The target is a TfoX/Sxy family protein from Paracoccus, possibly a single domain of it, and the binder is an 80-residue helical minibinder.

Target sequence: MPIEASFASFVSDQLDGTLTFTTKQMFGCVGLICDAGMFGLTAPSQSLYFRADDGNRQAFLDQHCEQFAYQTSRNGQRIATALNYFMIPATDLEDRELIARWAGLGLESARRSLRKPAQKARPAKTDPVASLWGL

Starting binder: QYSEEELKEEYQELLSLFMNEPYVPEKVINDPKIEKKAAKLADLYIKAKKTGDYDDVFDLYIENEEEMDELIEAIKKVLQ

In silico complex, binder last:
């Protein structure tokens, strides 16, 4: 095992044989991408997040998973924007069965996003300011 | 359906995100090539949010990967 193997490579190893996906460097993060789109991401400090929506959010909240947020500047002020991705417990990173379960939730959420009707005015969690709703 | 000010706010926020920096340097904001590319992506994102086509900025990136990668490369060149 390379001493300096990236965290994204570690995650790929843990999911090997469970699902097929690619990775994409996304300015500070690594996106985990399946044929339904992005289902997870890695962030600095070896944090692994999976995609959530109304159909699975409670599973993450029940385990006190922290929501992914990034900071930007708007009109000279720092703001934080929370996205629909939740960090799995660090203790689960060594357990391939638990990672696979979390990844499955993310995959199902990505697949639900693909099936949304284009005319709907309010699909599940498309509001970029969802952090204002206490998620 | 949106004002020029809304578009500018959106693309400036997108630039901050793509740079992984809360504050975007003036030389990036003021670069005409970057502005054109970022405004185009911001227009798409505003429209996609209204129709519900994208859940978030990662969907924007994945659905517009080539244009996004070109913007990121343009930013890197200005910062080099």
């Amino acid at each position: 095992m390379p001493i300096e193997a990236s965290f994204a490579s570690f995650v790929s190893d843990q999911l090997d044989g469970t699902l097929t996906f690619t990775t994409k460097q996304m300015f500070g993060c690594v996106g985990l991408i399946c044929d339904a789109g992005m289902f997870g991401l890695t962030a600095p400090s070896q944090s692994l997040y999976f995609r959530a929506d109304d159909g699975n959010r409670q599973a993450f909240l029940d385990q006190h998973c922290e929501q992914f947020a990034y900071q930007t500047s708007r009109n000279g002020q720092r703001i934080a924007t929370a996205l629909n991705y939740f960090m799995i417990p660090a203790t689960d990173l060594e357990d391939r069965e638990l990672i696979a379960r979390w990844a499955g939730l993310g995959l199902e959420s990505a697949r639900r996003s693909l099936r949304k009707p284009a005319q709907k005015a309010r699909p599940a969690k498309t509001d970029p300011v969802a952090s204002l709703w206490g998620l | 359906q949106y004002s020029e000010e809304e578009l500018k706010e959106e693309y400036q926020e997108l630039l901050s995100l793509f740079m992984n920096e809360p504050y975007v340097p003036e030389k990036v904001i003021n670069d005409p090539k970057i502005e054109k590319k970022a405004a185009k992506l911001a227009d798409l994102y505003i429209k996609a949010k209204k129709t519900g086509d994208y859940d978030d900025v990662f969907d924007l990136y994945i659905e517009n990967e080539e244009e996004m990668d070109e913007l990121i490369e343009a930013i890197k060149k200005v910062l080099q």

The site lies mostly on the target's strands and nearby loops. It includes a hydrophobic patch (Met26, Phe27, Ile33, Met38, Leu41, Phe68, Leu83), a strand running from Tyr70 to Arg74, and the positively charged Lys24 and Arg51. The starting binder approaches the patch mainly with helix 4 and the strand with helix 1. All structures here are models, so every effect on binding is a prediction rather than a measurement.

The first trial is P22I, in the loop after the binder's helix 1, and predicted binding is stronger. Proline makes backbone hydrogen bonds with the target's Ser73. Isoleucine gives these up and packs against Gln71, Thr72 and Arg78, while the binder's Tyr23 also leaves Ser73. The added side-chain packing seems to outweigh the losses. P22I is carried forward.

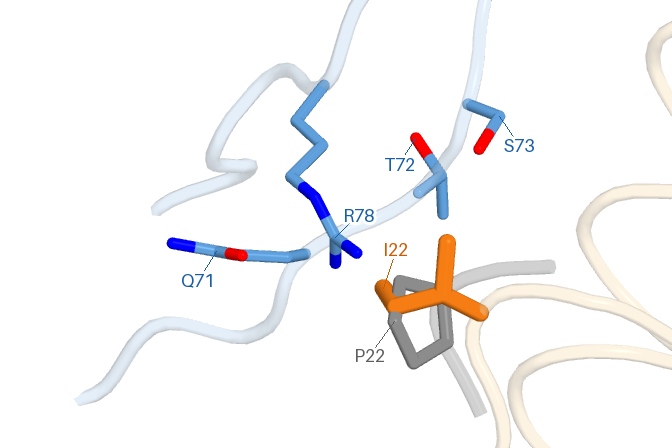
P22I near the target's Gln71, Thr72, Ser73 and Arg78, with the old side chain gray, the new one orange and target residues blue. The close-ups each come from a single predicted structure, whose polar contacts are dashed; only those that persist from model to model count as bonds in the text.

With I62L, in helix 4, predicted affinity falls. Isoleucine touches the target's Met26, Ile33 and Met38, whereas leucine misses Met38. The two are the same size, so the position of the branch probably matters. Ile62 stays.

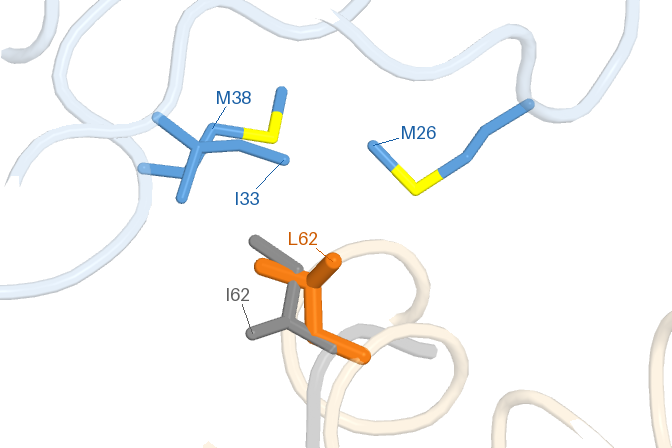
I62L beside the target's Met26, Ile33 and Met38.

L17F, in helix 1, leaves predicted binding about the same. Leucine rests on the target's Phe27 and Tyr70, phenylalanine only on Tyr70. The binder's Val57, Phe58 and Tyr61 also lose Phe27, but new contacts form with the target's Ser73 and Cys29, perhaps in compensation. The mutation is not kept.

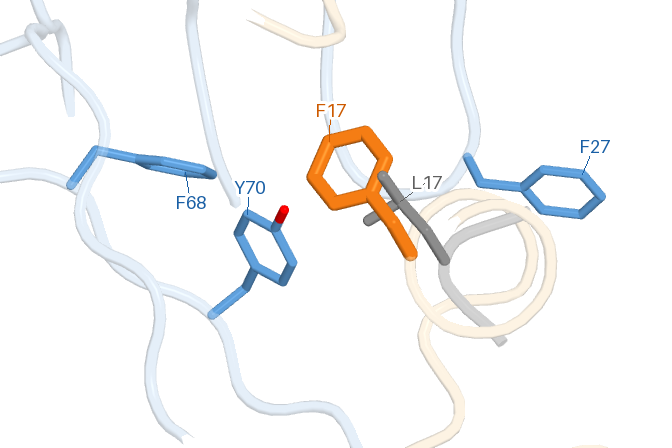
L17F with the target's Phe27, Phe68 and Tyr70.

Next comes F58K, in helix 4, and predicted binding is far weaker. The phenylalanine sits among the target's Met26, Phe27, Met38, Leu41, Phe68 and Leu83. With lysine, the complex cannot be modeled with confidence. Losing the ring and bringing a charge into such nonpolar surroundings are both likely to be costly, and Phe58 remains.

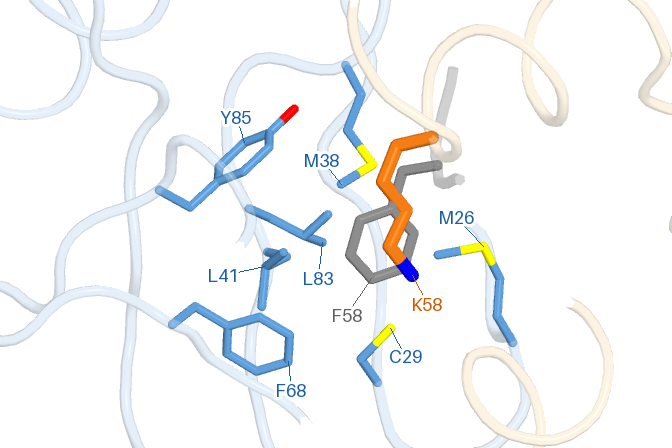
F58K among target residues including Met26, Met38, Leu41, Phe68 and Leu83.

E13F, in helix 1, is expected to reduce affinity. Glutamate lies against the target's Thr72, and phenylalanine reaches Arg74 and Thr81 as well. However, the binder shifts, and its Leu17, Val57 and Phe58 all lose the target's Phe27. The extra local packing may come at the expense of the overall fit. Glu13 is retained.

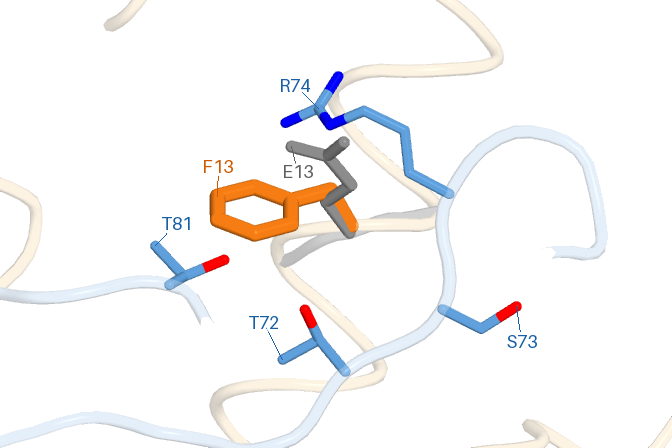
E13F near the target's Thr72, Ser73, Arg74 and Thr81, with the old binder laid onto the new pose.

Predicted affinity falls sharply with V57E, in helix 4. Valine packs against the target's Phe27, while glutamate instead hydrogen-bonds to Tyr70. The binder moves, and its Asp55 loses a salt bridge to the target's Lys116. A polar bond appears to be a poor exchange for a close nonpolar fit here, so valine stays.

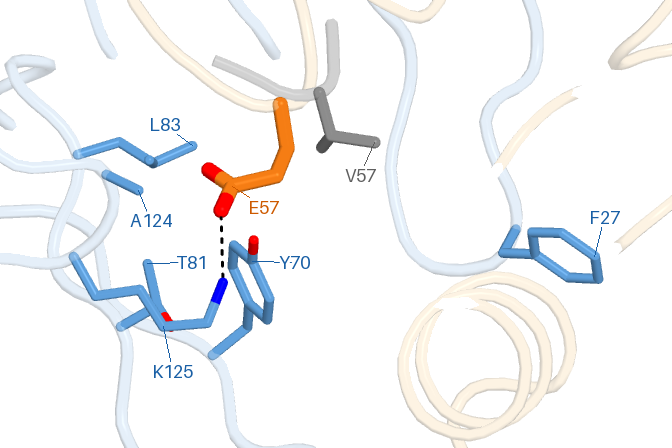
V57E with target residues including Phe27 and Tyr70.

The next trial is F58G, for which predicted binding is far weaker. Glycine has no side chain to fill the hydrophobic patch and only grazes the target's Met38 and Tyr85. The binder settles differently: its Asp56 picks up the target's Arg51 and Tyr85, while its Asp55 loses Arg51, Ser113 and Lys116. Together with the lysine result, this suggests that the ring anchors the interface. The mutation is dropped.

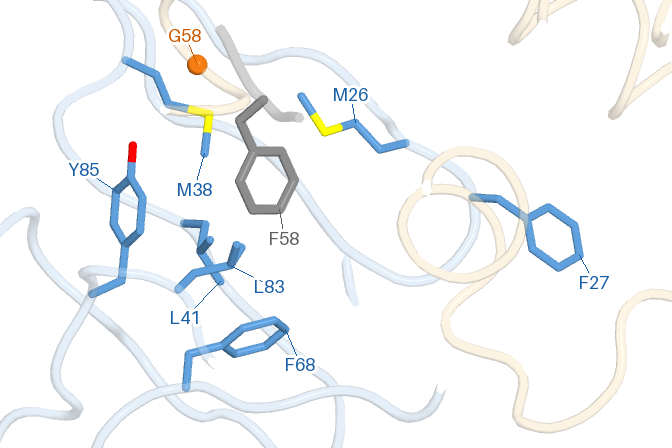
F58G among the target's Met26, Phe27, Met38, Leu41, Phe68, Leu83 and Tyr85.

G52E, in the loop before helix 4, is expected to reduce affinity. Glycine just brushes the target's Lys116, and glutamate finds no lasting partner. The contacts do not explain the result, although the loop may need a backbone shape that glycine adopts more easily. Gly52 is kept.

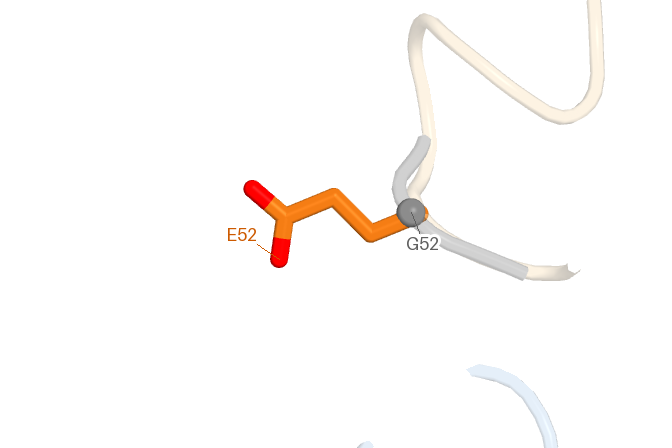
G52E, with the old binder laid onto the new pose and no target residue close enough to draw.

With F18L, in helix 1, predicted affinity rises. Both side chains pack against the target's Phe27, and the binder's Phe58 now also reaches the target's Cys29. The smaller leucine may let the neighboring hydrophobic groups settle more closely, though the contacts change little. The best design so far becomes F18L/P22I.

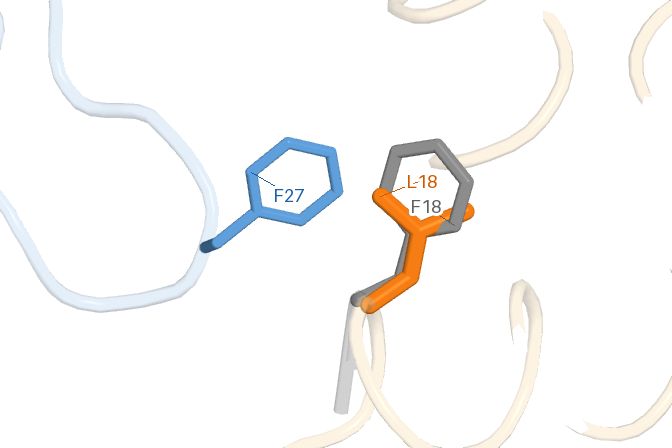
F18L beside the target's Phe27.

V57F makes predicted binding far weaker. Valine now touches the target's Phe27 and Tyr70, but phenylalanine keeps only Phe27. The pose shifts, the binder's Tyr61 loses the target's Lys24, and its Ile62 loses Met38. The binder's Lys49 also comes near the target's like-charged Arg74. Since both a charged and a bulky replacement displace the binder, position 57 seems to need a small nonpolar residue. Val57 remains.

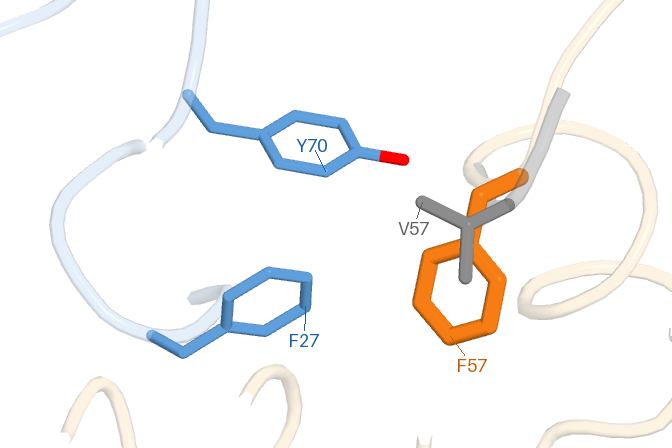
V57F near the target's Phe27 and Tyr70, with the old binder laid onto the new pose.

For D59S, in helix 4, predicted affinity is essentially unchanged. Aspartate forms a salt bridge with the target's Arg51, whereas serine makes no steady contact, and the binder's Asp55 loses its own bridge to that arginine. These charge pairs apparently add little, perhaps because water competes for them. The mutation is not adopted.

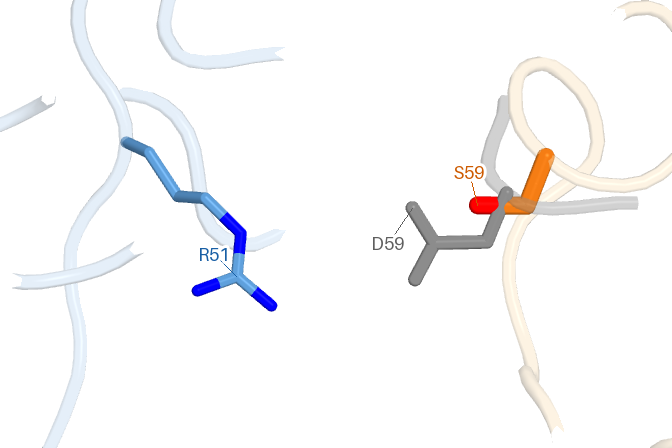
D59S beside the target's Arg51.

E9N, in helix 1, has little effect on predicted binding. Asparagine loses glutamate's salt bridge to the target's Arg74 and its packing on Asn75, but still lies against Arg74 and hydrogen-bonds to Asn75. A neutral polar group seems sufficient. The design keeps Glu9.

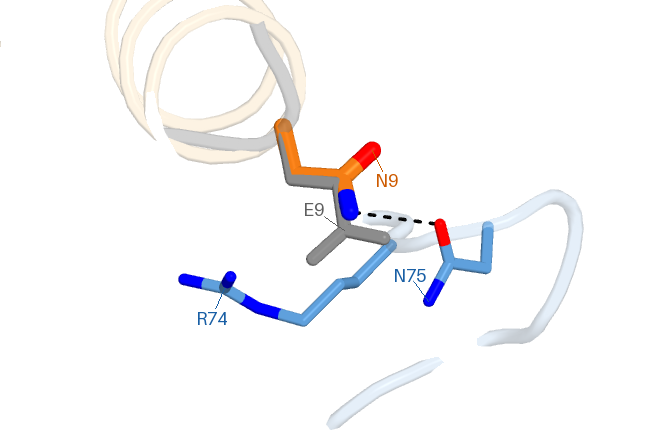
E9N near the target's Arg74 and Asn75, with the old binder laid onto the new pose.

E65D, in helix 5, is expected to reduce affinity greatly. Glutamate both packs along the target's Lys24 and forms a salt bridge with it. Aspartate has the same charge but is one carbon shorter and hardly reaches the lysine. The binder's Glu9 and Glu13 also lose hydrogen bonds to the target's Asn75 and Thr72. Reach appears to be critical, and Glu65 stays.

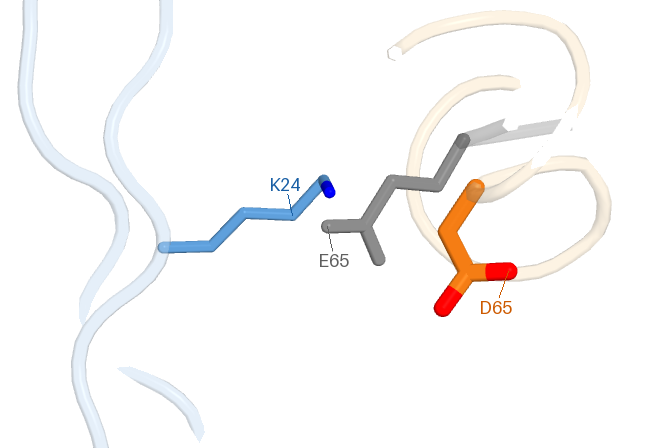
E65D beside the target's Lys24.

With S16Q, in helix 1, predicted binding is stronger. In the best design so far, serine touches only the target's Thr72. Glutamine keeps that contact, packs against Ser73 and hydrogen-bonds to its backbone. This longer reach plausibly outweighs the costs: the binder's Asp59 loses its bridge to the target's Arg51, its Glu9 stops packing on Arg74, and its Lys49 approaches Arg74. S16Q/F18L/P22I is carried forward.

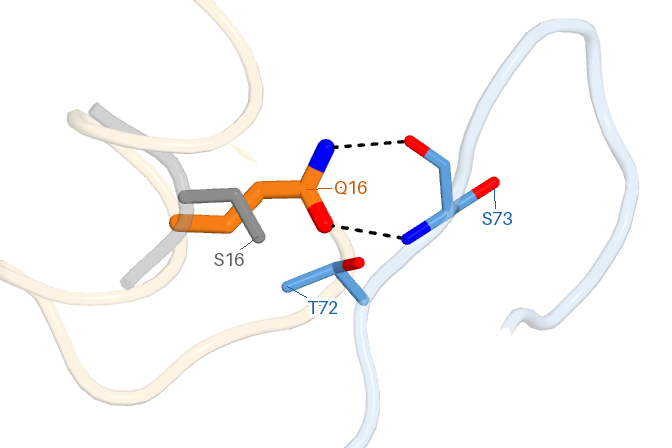
S16Q with the target's Thr72 and Ser73.

I22P restores the starting residue, and predicted affinity falls. Isoleucine rests on the target's Thr72, while proline touches only Arg78 and does not recover its original bonds to Ser73. The binder's Glu9 also loses its hydrogen bond to the target's Asn75. Isoleucine is thus preferred in two backgrounds, probably for its packing on the strand, and is retained.

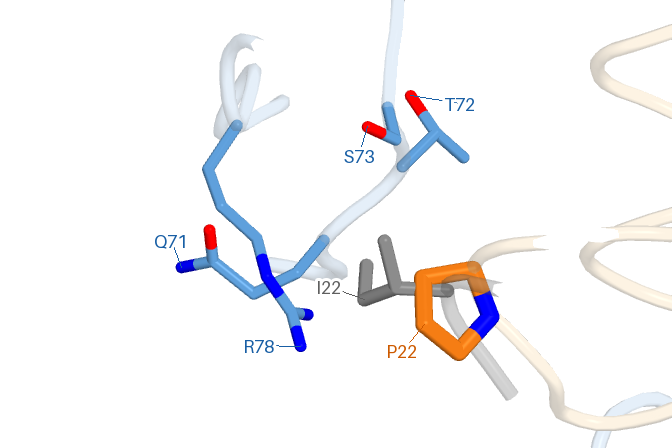
I22P near the target's Gln71, Thr72, Ser73 and Arg78.

Predicted binding stays about level with I29L, in helix 2. Neither side chain makes steady contact with the target, so this conservative swap presumably leaves the interface alone. Ile29 is kept.

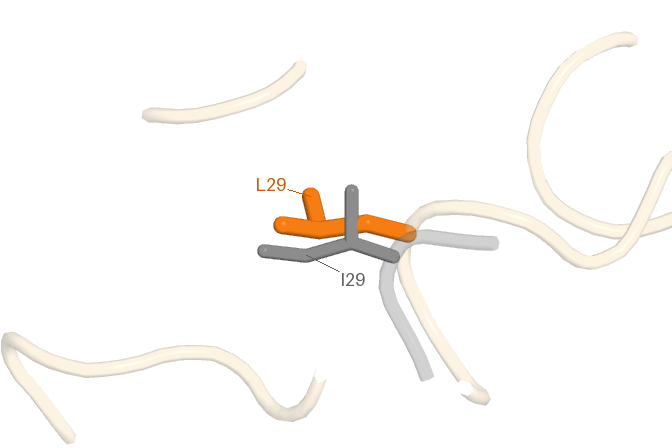
I29L, with no target residue close enough to draw.

Q16R is expected to reduce affinity. Arginine loses glutamine's packing and backbone hydrogen bond and only skims the target's Ser73. The binder's Leu17 and Ile22 lose the target's Thr72 and its Glu9 loses the bridge to Arg74, although its Asp55 gains one to Lys116. Length alone is evidently not enough, and a positive charge may be unwelcome near the target's Arg74. Gln16 stays.

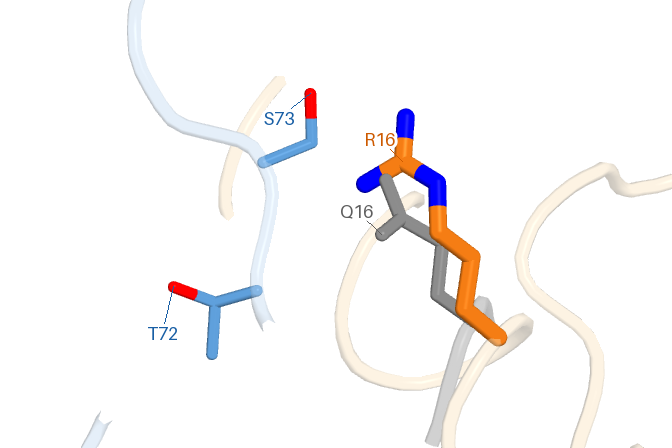
Q16R with the target's Thr72 and Ser73.

The best design overall is S16Q/F18L/P22I. Its predicted binding is far stronger than that of the starting binder, and its interface is modeled with confidence.

Final binder: QYSEEELKEEYQELLQLLMNEIYVPEKVINDPKIEKKAAKLADLYIKAKKTGDYDDVFDLYIENEEEMDELIEAIKKVLQ

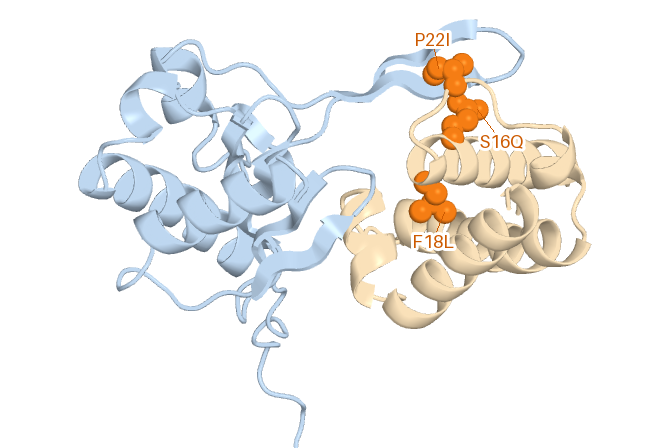
The final complex, with the target pale blue, the binder pale orange and the side chains that differ from the start as orange spheres.

For this target, the predictions favor a closely fitted hydrophobic center on the binder's helix 4. Phe58 supplies a large ring for the patch around the target's Met26, Met38 and Leu41. Beside it, the small Val57 fits against the target's Phe27 and Tyr70, and Ile62 reaches Met38 where leucine does not. On helix 1, leucine is preferred to phenylalanine at position 18, next to the target's Phe27.

Along the target's Thr72 and Ser73, the models favor isoleucine at binder position 22 and a neutral amide at 16 that can reach the backbone. Charge pairs differ in value: the binder's Glu65 appears to need its full length to meet the target's Lys24, while the salt bridges from positions 9 and 59 can each be lost at little predicted cost.

The predictions argue against charge at binder positions 57 and 58, an empty space at 58, aromatic bulk at 13 or 57, arginine at 16, and glutamate in place of the loop glycine at 52.